Student: The target is a HicA family addiction module toxin from Enterobacterales: MFLKKLTPLKYDEVIRGLKKMGFEIKPKTGTSHEQWVLKNSKGKWVVTVDKHHAPFSRDLIKSMAKQAGLKDRHFHALCRGDATLEDIGFQIIS

The starting binder is an antibody Fv: VH: EVQLVQSGAEVKKPGSSVKVSCKASGYTITLYNIHWVRQAPGQGLEWIGEILTLFGEANYNQKFKDRATLTVDKSTSTAYMELSSLRSEDTAVYYCARRLASSTVRFLFHIWGQGTLVTVSS VL: DIQMTQSPSSVSASVGDRVTITCKASQGISNLLAWYQQKPGKSPKLLIYAAGNLQSGVPSRFSDSGSGTDFTLTISSLQPEDFATYFCQQYNSIPVTFGGGTKVEIK

Predicted complex (target, then binder):
């Protein structure tokens, strides 16, 4: 059983996970937070990333995971490089 | 050689449960998810769900969500499918399957277990 | 759920015949379709996926065509080992779903 704790994530780790899923950054609209968008035939997801709160703690990881449409542990493991898209059951959709 | 070897045939009464095993050999079970598919006599195939072998968590076809339980034991390289509240229409051959390694598509089933016949009758 | 309808349900053919099997999806699935062969008492065997991707070890007499909702599997010159049941499978949407099968029999 995969039982890793939700240790803090660095900004670069979160961005790496989002890019693996196919998220793209949108132009900023006046604040330090970034909007990362994934849009495909099944829907649209937006993850808000505030760089100034990195390293991201457990509650922020859970919030970003929910926005990404992933379970907390799947998002965390993907961002850390501990799991692949296959491992979390994620299929890239055009 | 990559193989999936399943437990033997079972005869069950309506209302009972069945648990089918699927032992993986020739690769590390956590590298690929295991899918479960059934085939009623003379009929097509039906996807039950998959076990995310690294996490021990399952995704289900909504049709089976309330009655199926998919698990994995990493230490024995064995996946399990349990189906509860059995009915006569659950009579089928149950297969475990793994995806084609040369593709990123999760649902191209290349490696199959030999199948386990489950017969539900009074 | 996407319903997959195969036709014919069976076909009688002779060695050397050209056999065509059709599969229709209840809604568009792009080219995200696979074909399987199954012999009696055996597990399914993956043949072709995503229109023209022939699985390793599958003879070149097997081919597929189609996009959207209408798909075909063609065996250009039927061989003795090709007598089996064939299934289509869509993998565009979850749950993945299969056709009811087409049995190819000796005439």
């Amino acid at each position: 059983m995969f039982l890793k704790k939700l240790t803090p994530l660095k900004y670069d780790e979160v961005i790496r996970g989002l890019k693996k899923m196919g998220f793209e950054i949108k132009p900023k609209t006046g604040t330090s937070h970034e909007q990362w968008v994934l849009k495909n035939s099944k829907g649209k997801w937006v993850v808000t990333v505030d760089k100034h709160h990195a390293p991201f703690s457990r509650d922020l990881i859970k919030s970003m995971a929910k926005q990404a449409g992933l379970k907390d542990r799947h998002f965390h493991a993907l961002c850390r490089g501990d799991a692949t898209l296959e491992d979390i059951g994620f299929q890239i959709i055009s | 050689e990559v193989q999936l070897v399943q437990s033997g045939a079972e005869v069950k009464k309506p209302g009972s449960s069945v648990k089918v095993s699927c032992k993986a050999s020739g690769y590390t079970i956590t590298l690929y998810n295991i899918h479960w598919v059934r085939q009623a006599p003379g009929q097509g195939l039906e996807w039950i769900g998959e076990i995310l072998t690294l996490f021990g968590e399952a995704n289900y076809n909504q049709k089976f969500k309330d009655r199926a339980t998919l698990t994995v034991d990493k230490s024995t390289s064995t996946a399990y499918m349990e189906l509860s509240s059995l009915r006569s229409e659950d009579t089928a051959v149950y297969y475990c399957a793994r995806r084609l390694a040369s593709s990123t598509v999760r649902f191209l089933f290349h490696i199959w277990g030999q199948g386990t016949l489950v017969t539900v009758s009074s | 759920d996407i319903q997959m309808t195969q036709s014919p349900s069976s076909v009688s053919a002779s060695v050397g015949d050209r056999v065509t099997i059709t599969c229709k999806a209840s809604q568009g699935i792009s080219n995200l379709l696979a074909w399987y062969q199954q012999k009696p008492g055996k597990s399914p065997k993956l043949l072709i996926y995503a229109a023209g991707n022939l699985q390793s070890g599958v003879p070149s007499r097997f081919s597929d065509s189609g996009s959207g909702t209408d798909f075909t599997l063609t065996i250009s010159s039927l061989q003795p080992e090709d007598f089996a049941t064939y299934f289509c499978q869509q993998y565009n949407s979850i749950p993945v779903t299969f056709g009811g099968g087409t049995k190819v029999e000796i005439k």

Where do they meet?

Tutor: The structures and outcomes here are computational estimates, and none has been measured. H: and L: mark the binder's heavy and light chains, target residues have no prefix, and numbering is sequential along each chain.

CDR-H2 lies against a helical patch containing H74, A77, D87 and I88, with K71, R73 and A83 alongside. CDR-H1 and CDR-H3 converge on E86, and CDR-H3 continues along the target loop from G89 to Q91. Each variant is compared with the template, meaning the best design so far.

Student: What happens with H:L52R and H:R99Q together?

Tutor: The modelled interface deteriorates sharply. In the template, H:L52 rests against I88, and H:R99 forms a salt bridge with E86. The variant has no reliable pose. Putting a charge beside a hydrophobic residue and removing the partner of an acid could both hurt, but their effects cannot be separated.

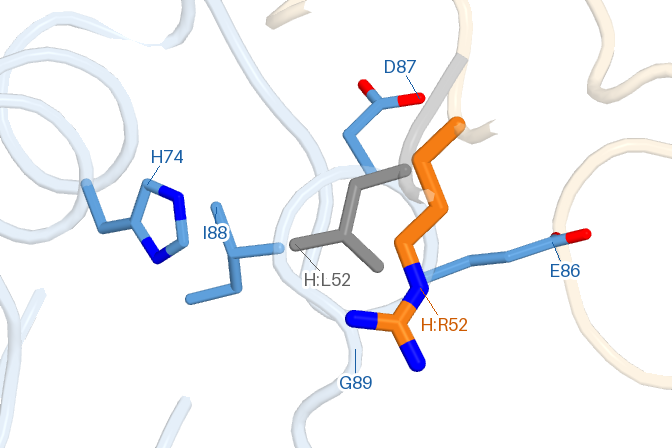
H:L52R near H74, E86, D87, I88 and G89, with the old side chain gray, the new one orange and target residues blue. Dashes in these pictures mark polar contacts in a single prediction; the discussion ignores those that don't recur across predictions.

Student: And H:L52D with H:E57D?

Tutor: Again there is a large deterioration, with no dependable pose. H:E57 in CDR-H2 normally forms salt bridges with K71 and R73 and a hydrogen bond to H74. Aspartate keeps the charge but may fall short of those partners, while at H:52 it offers I88 a charged neighbour.

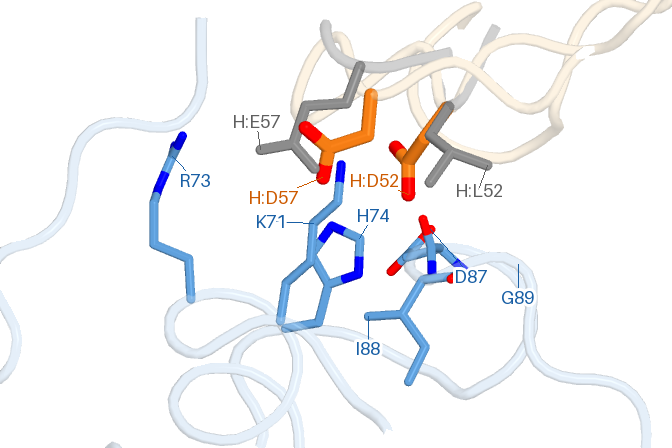
H:L52D and H:E57D overlaid on the template's pose, near K71, R73, H74 and I88.

Student: What does L:S30Y do?

Tutor: It improves the modelled interface and joins the template. The serine in CDR-L1 has no consistent target contact, whereas tyrosine just reaches S41. The longer side chain may extend the interface toward that loop, although the contact is faint.

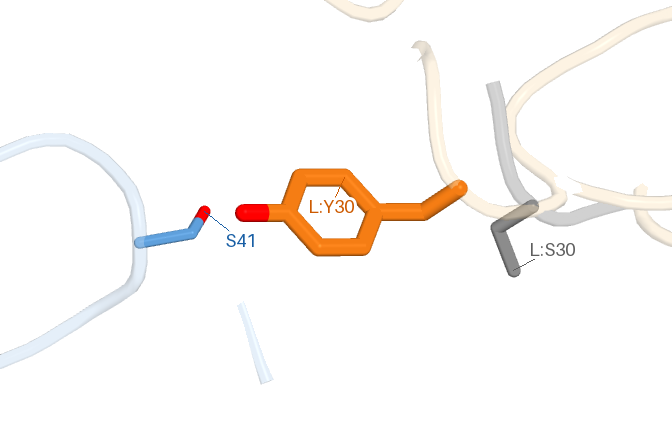
L:S30Y beside target S41.

Student: How about H:Y32H?

Tutor: The modelled interface deteriorates, so the tyrosine stays. This CDR-H1 residue only grazes E86, but histidine loses even that, and neighbouring H:N33 loses the hydrogen bond from its backbone to E86. The tyrosine may help position the loop.

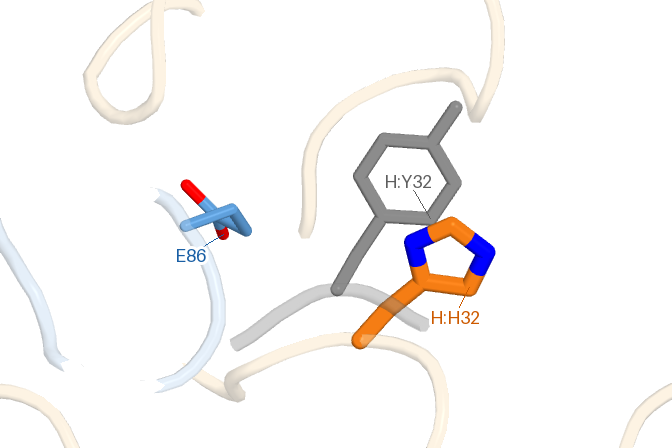
H:Y32H beside target E86.

Student: What if H:L54I is paired with H:R106K?

Tutor: That pair brings a severe deterioration, and the binder cannot be placed with confidence. In the template, H:L54 contacts A83 and D87, while H:R106 in CDR-H3 hydrogen bonds to the backbone of G89 and, through its own backbone, to Q91. Isoleucine branches closer to the backbone than leucine, and lysine lacks arginine's flat, bond-donating guanidinium group. Either difference could matter.

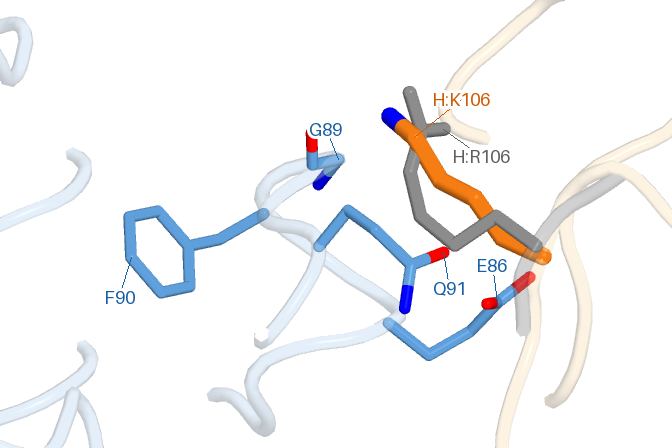
H:R106K overlaid on the template's pose, near E86, G89, F90 and Q91.

Student: What about H:L54F with L:L32N?

Tutor: The modelled interface improves, and both changes are carried forward. Phenylalanine in CDR-H2 keeps the contacts with A83 and D87 and also reaches target F2. Neither residue at L:32 contacts the target consistently. The larger ring is thus the more visible explanation, though no variant isolates it.

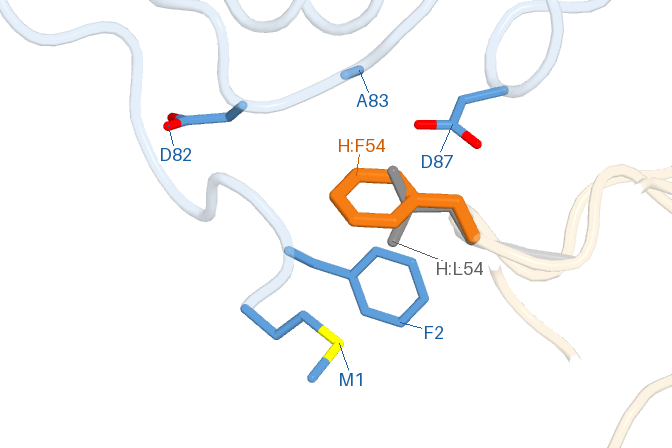
H:L54F among M1, F2, D82, A83 and D87.

Student: How does H:R99G fare?

Tutor: The modelled interface deteriorates greatly, leaving no trustworthy pose. Arginine both lies against E86 and pairs with its charge, and glycine has no side chain to do either. That suggests an important anchor, although glycine may also loosen CDR-H3.

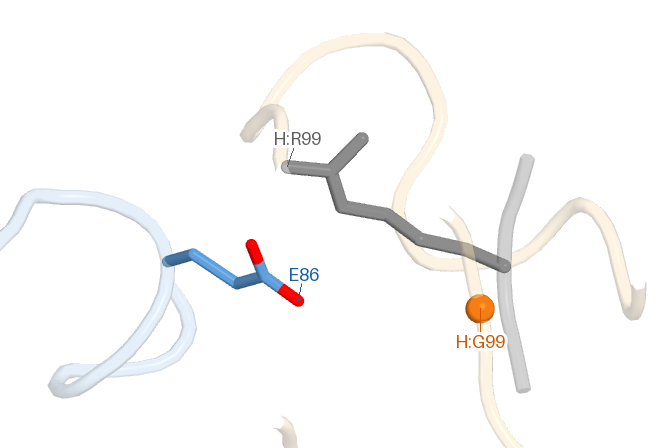
H:R99G beside target E86.

Student: And H:Y32H combined with H:R106G?

Tutor: A large deterioration follows. H:G106 loses arginine's hydrogen bonds to G89 and Q91 and only brushes Q91. The H:R99 salt bridge disappears too, as does a backbone hydrogen bond from H:T104 to Q91. This time H:H32 hydrogen bonds to E86, and H:F107 and L:Y91 gain contacts with Q91, but these apparently cannot compensate.

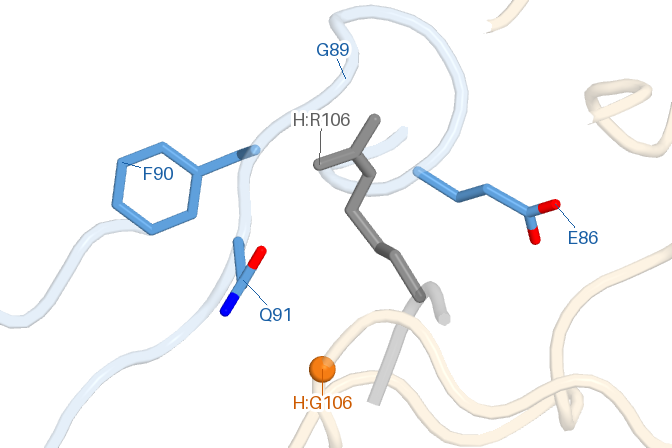
H:R106G near E86, G89, F90 and Q91.

Student: What comes of H:F55Q?

Tutor: This change alone makes the modelled interface deteriorate steeply. The phenylalanine in CDR-H2 nestles among H74, A77, A83, D87 and I88, and with glutamine no convincing pose emerges. A flexible, polar amide is probably a poor substitute for a broad ring against the two alanines and the isoleucine.

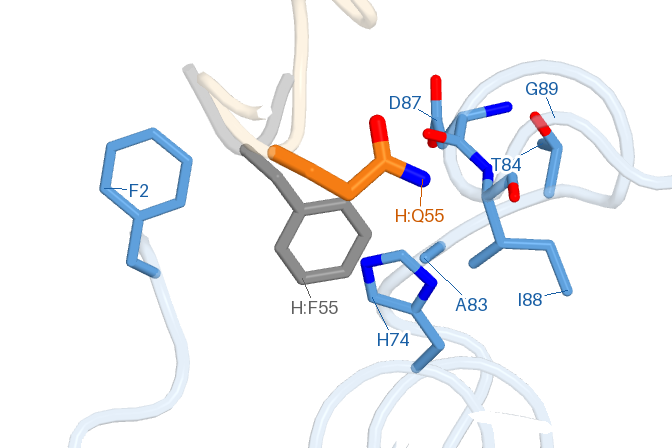
H:F55Q overlaid on the template's pose, near H74, A83, D87 and I88.

Student: And H:E57H?

Tutor: Here too the modelled interface deteriorates heavily, and the pose is uncertain. Histidine cannot supply the negative charge that glutamate presents to K71 and R73, so losing those salt bridges is the likely cause.

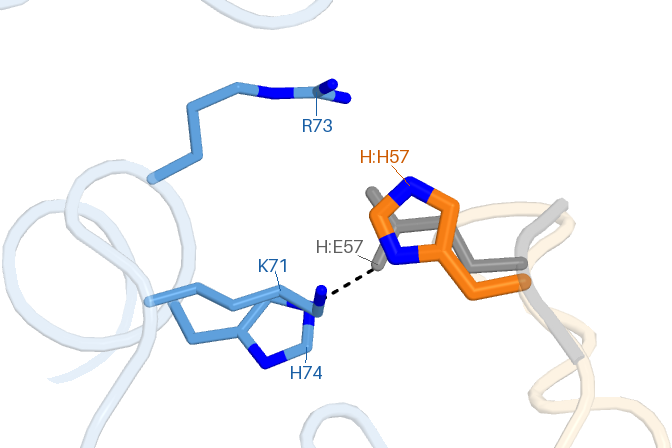
H:E57H near K71, R73 and H74.

Student: What is the effect of H:F54K with H:R106H?

Tutor: It is a major deterioration. Lysine gains a salt bridge with D87 and a hydrogen bond to the backbone of D82, but gives up the ring's contacts with F2 and A83. Histidine settles against E86 without arginine's bonds to G89 and Q91, and H:N33 and H:T104 lose backbone hydrogen bonds. A new salt bridge need not repay what is lost around it.

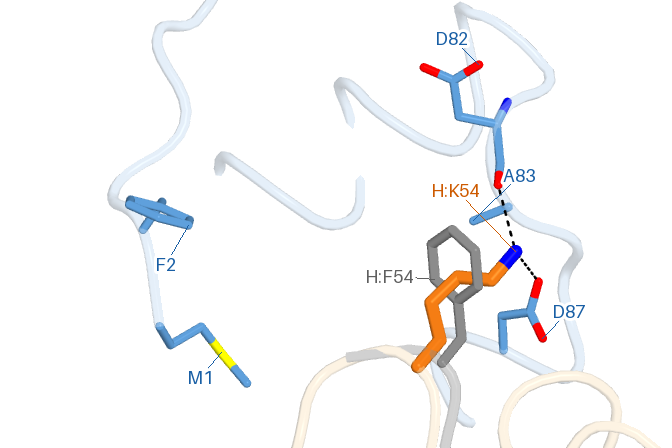
H:F54K among M1, F2, D82, A83 and D87.

Student: How do H:F55S and L:Y30W do together?

Tutor: The modelled interface deteriorates drastically, with no reliable pose to inspect. Serine is too small to cover the helical patch as H:F55 does, which fits the glutamine result. L:Y30 sits against S41 in the current template, but this pair cannot tell us whether tryptophan would be tolerated there.

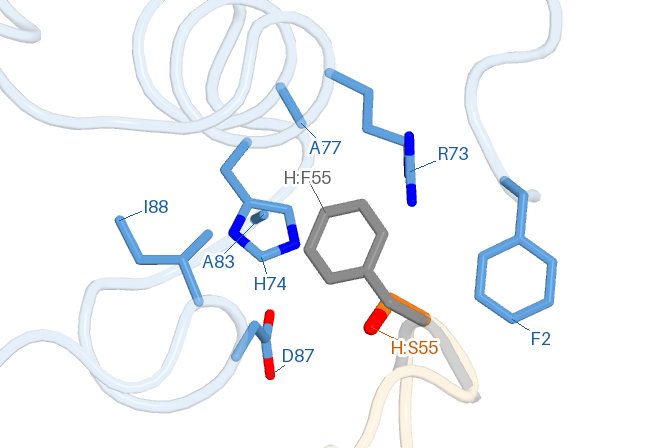
H:F55S overlaid on the template's pose, near H74, A77, A83, D87 and I88.

Student: What happens with H:L31K?

Tutor: The modelled interface improves, and this variant becomes the template. Leucine in CDR-H1 skims E86, while lysine skims both E86 and D87. A positive charge near two acids is plausibly favourable, although no salt bridge appears and such light contacts leave the reason uncertain.

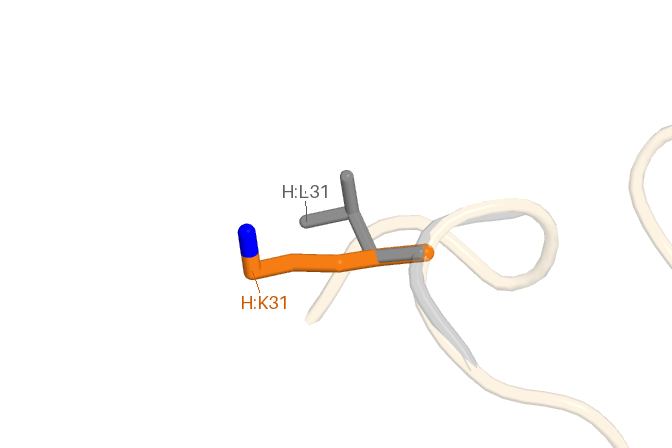
H:L31K, with no target residue close enough to be drawn.

Student: And H:F107N with L:Y30F?

Tutor: Together they make the modelled interface deteriorate sharply. L:F30 still rests on S41, but H:N107 loses phenylalanine's light touch on Q91, and H:R99 no longer lies snugly against E86. These small losses do not fully explain so large an effect. Perhaps H:F107 supports the shape of CDR-H3, though the missing tyrosine hydroxyl could also count.

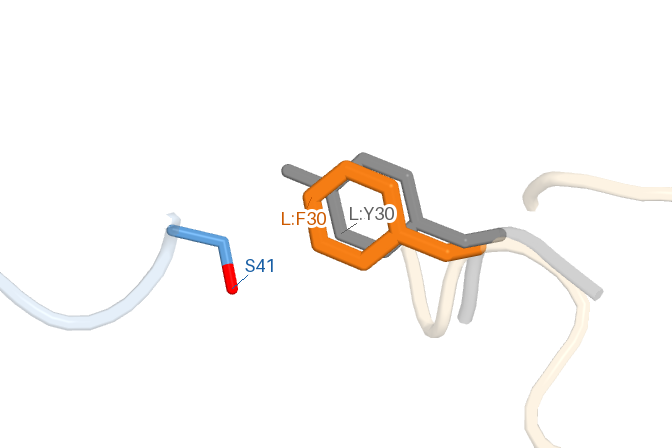
L:Y30F beside target S41.

Student: What about H:N33S with H:V105I?

Tutor: The modelled interface deteriorates. Serine keeps the hydrogen bond from its own backbone to E86, but loses asparagine's packing and its bond to the backbone of E86. Either residue at H:105 in CDR-H3 merely grazes Q91, and H:L52 gains a contact with G89. The shorter reach at H:33 seems the likelier cause.

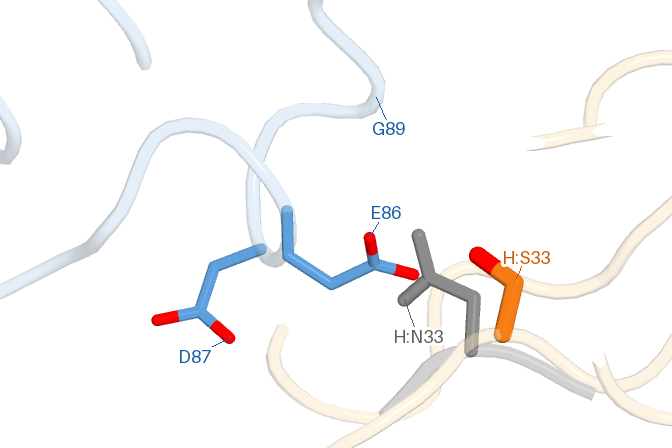
H:N33S near E86, D87 and G89.

Student: How does H:Y32R with H:T104S turn out?

Tutor: The deterioration is large. H:R32 makes closer contact with E86 than tyrosine does, while H:R99 loses its packing there. H:S104 preserves the backbone hydrogen bond to Q91. The two arginines may compete around one acid, though threonine's methyl group could also help shape CDR-H3.

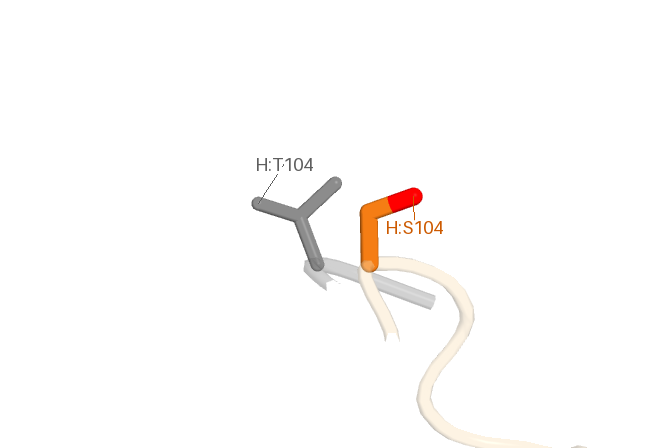
H:T104S, with no target residue near enough to be shown.

Student: Which design is best overall?

Tutor: The one carrying H:L31K, H:L54F, L:S30Y and L:L32N. Its modelled interface is greatly improved over the start and is predicted with confidence. Its sequence is: VH: EVQLVQSGAEVKKPGSSVKVSCKASGYTITKYNIHWVRQAPGQGLEWIGEILTFFGEANYNQKFKDRATLTVDKSTSTAYMELSSLRSEDTAVYYCARRLASSTVRFLFHIWGQGTLVTVSS VL: DIQMTQSPSSVSASVGDRVTITCKASQGIYNNLAWYQQKPGKSPKLLIYAAGNLQSGVPSRFSDSGSGTDFTLTISSLQPEDFATYFCQQYNSIPVTFGGGTKVEIK

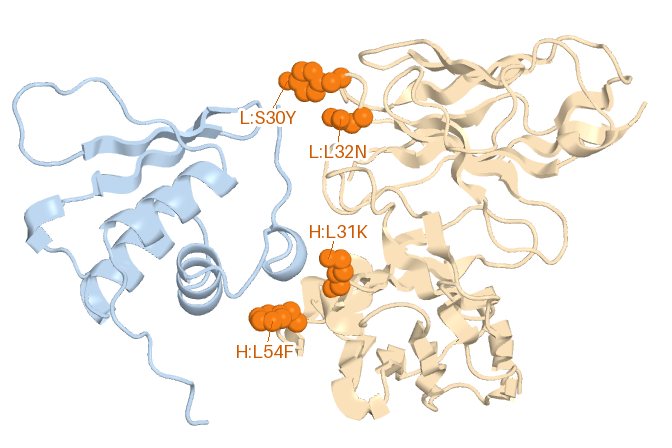
The whole final complex, with the target pale blue, the binder pale orange and side chains that differ from the start as orange spheres.

Student: So what does this target want from a binder?

Tutor: The predictions favor hydrophobic cover for the helical patch: H:F55 at its centre, H:L52 against I88, and probably an aromatic ring at H:54 over A83 and D87. Around that, they favor long, complementary charged side chains, with H:E57 facing K71 and R73, and H:R99 facing E86 alongside the amide of H:N33. Along the loop from G89 to Q91, they favor arginine at H:106, accompanied by the backbone bond from H:T104.

The edges offer room for gains, with lysine at H:31 near the acids and tyrosine at L:30 against S41. In the final model, L:N92 and L:S93 also hydrogen bond to K42.

The predictions argue against small or polar residues at H:55, removing the charge at H:57 or H:99, and replacing H:Y32. Charges at H:52 and substitutes for H:R106, even lysine, also look risky, although that evidence comes only from paired changes.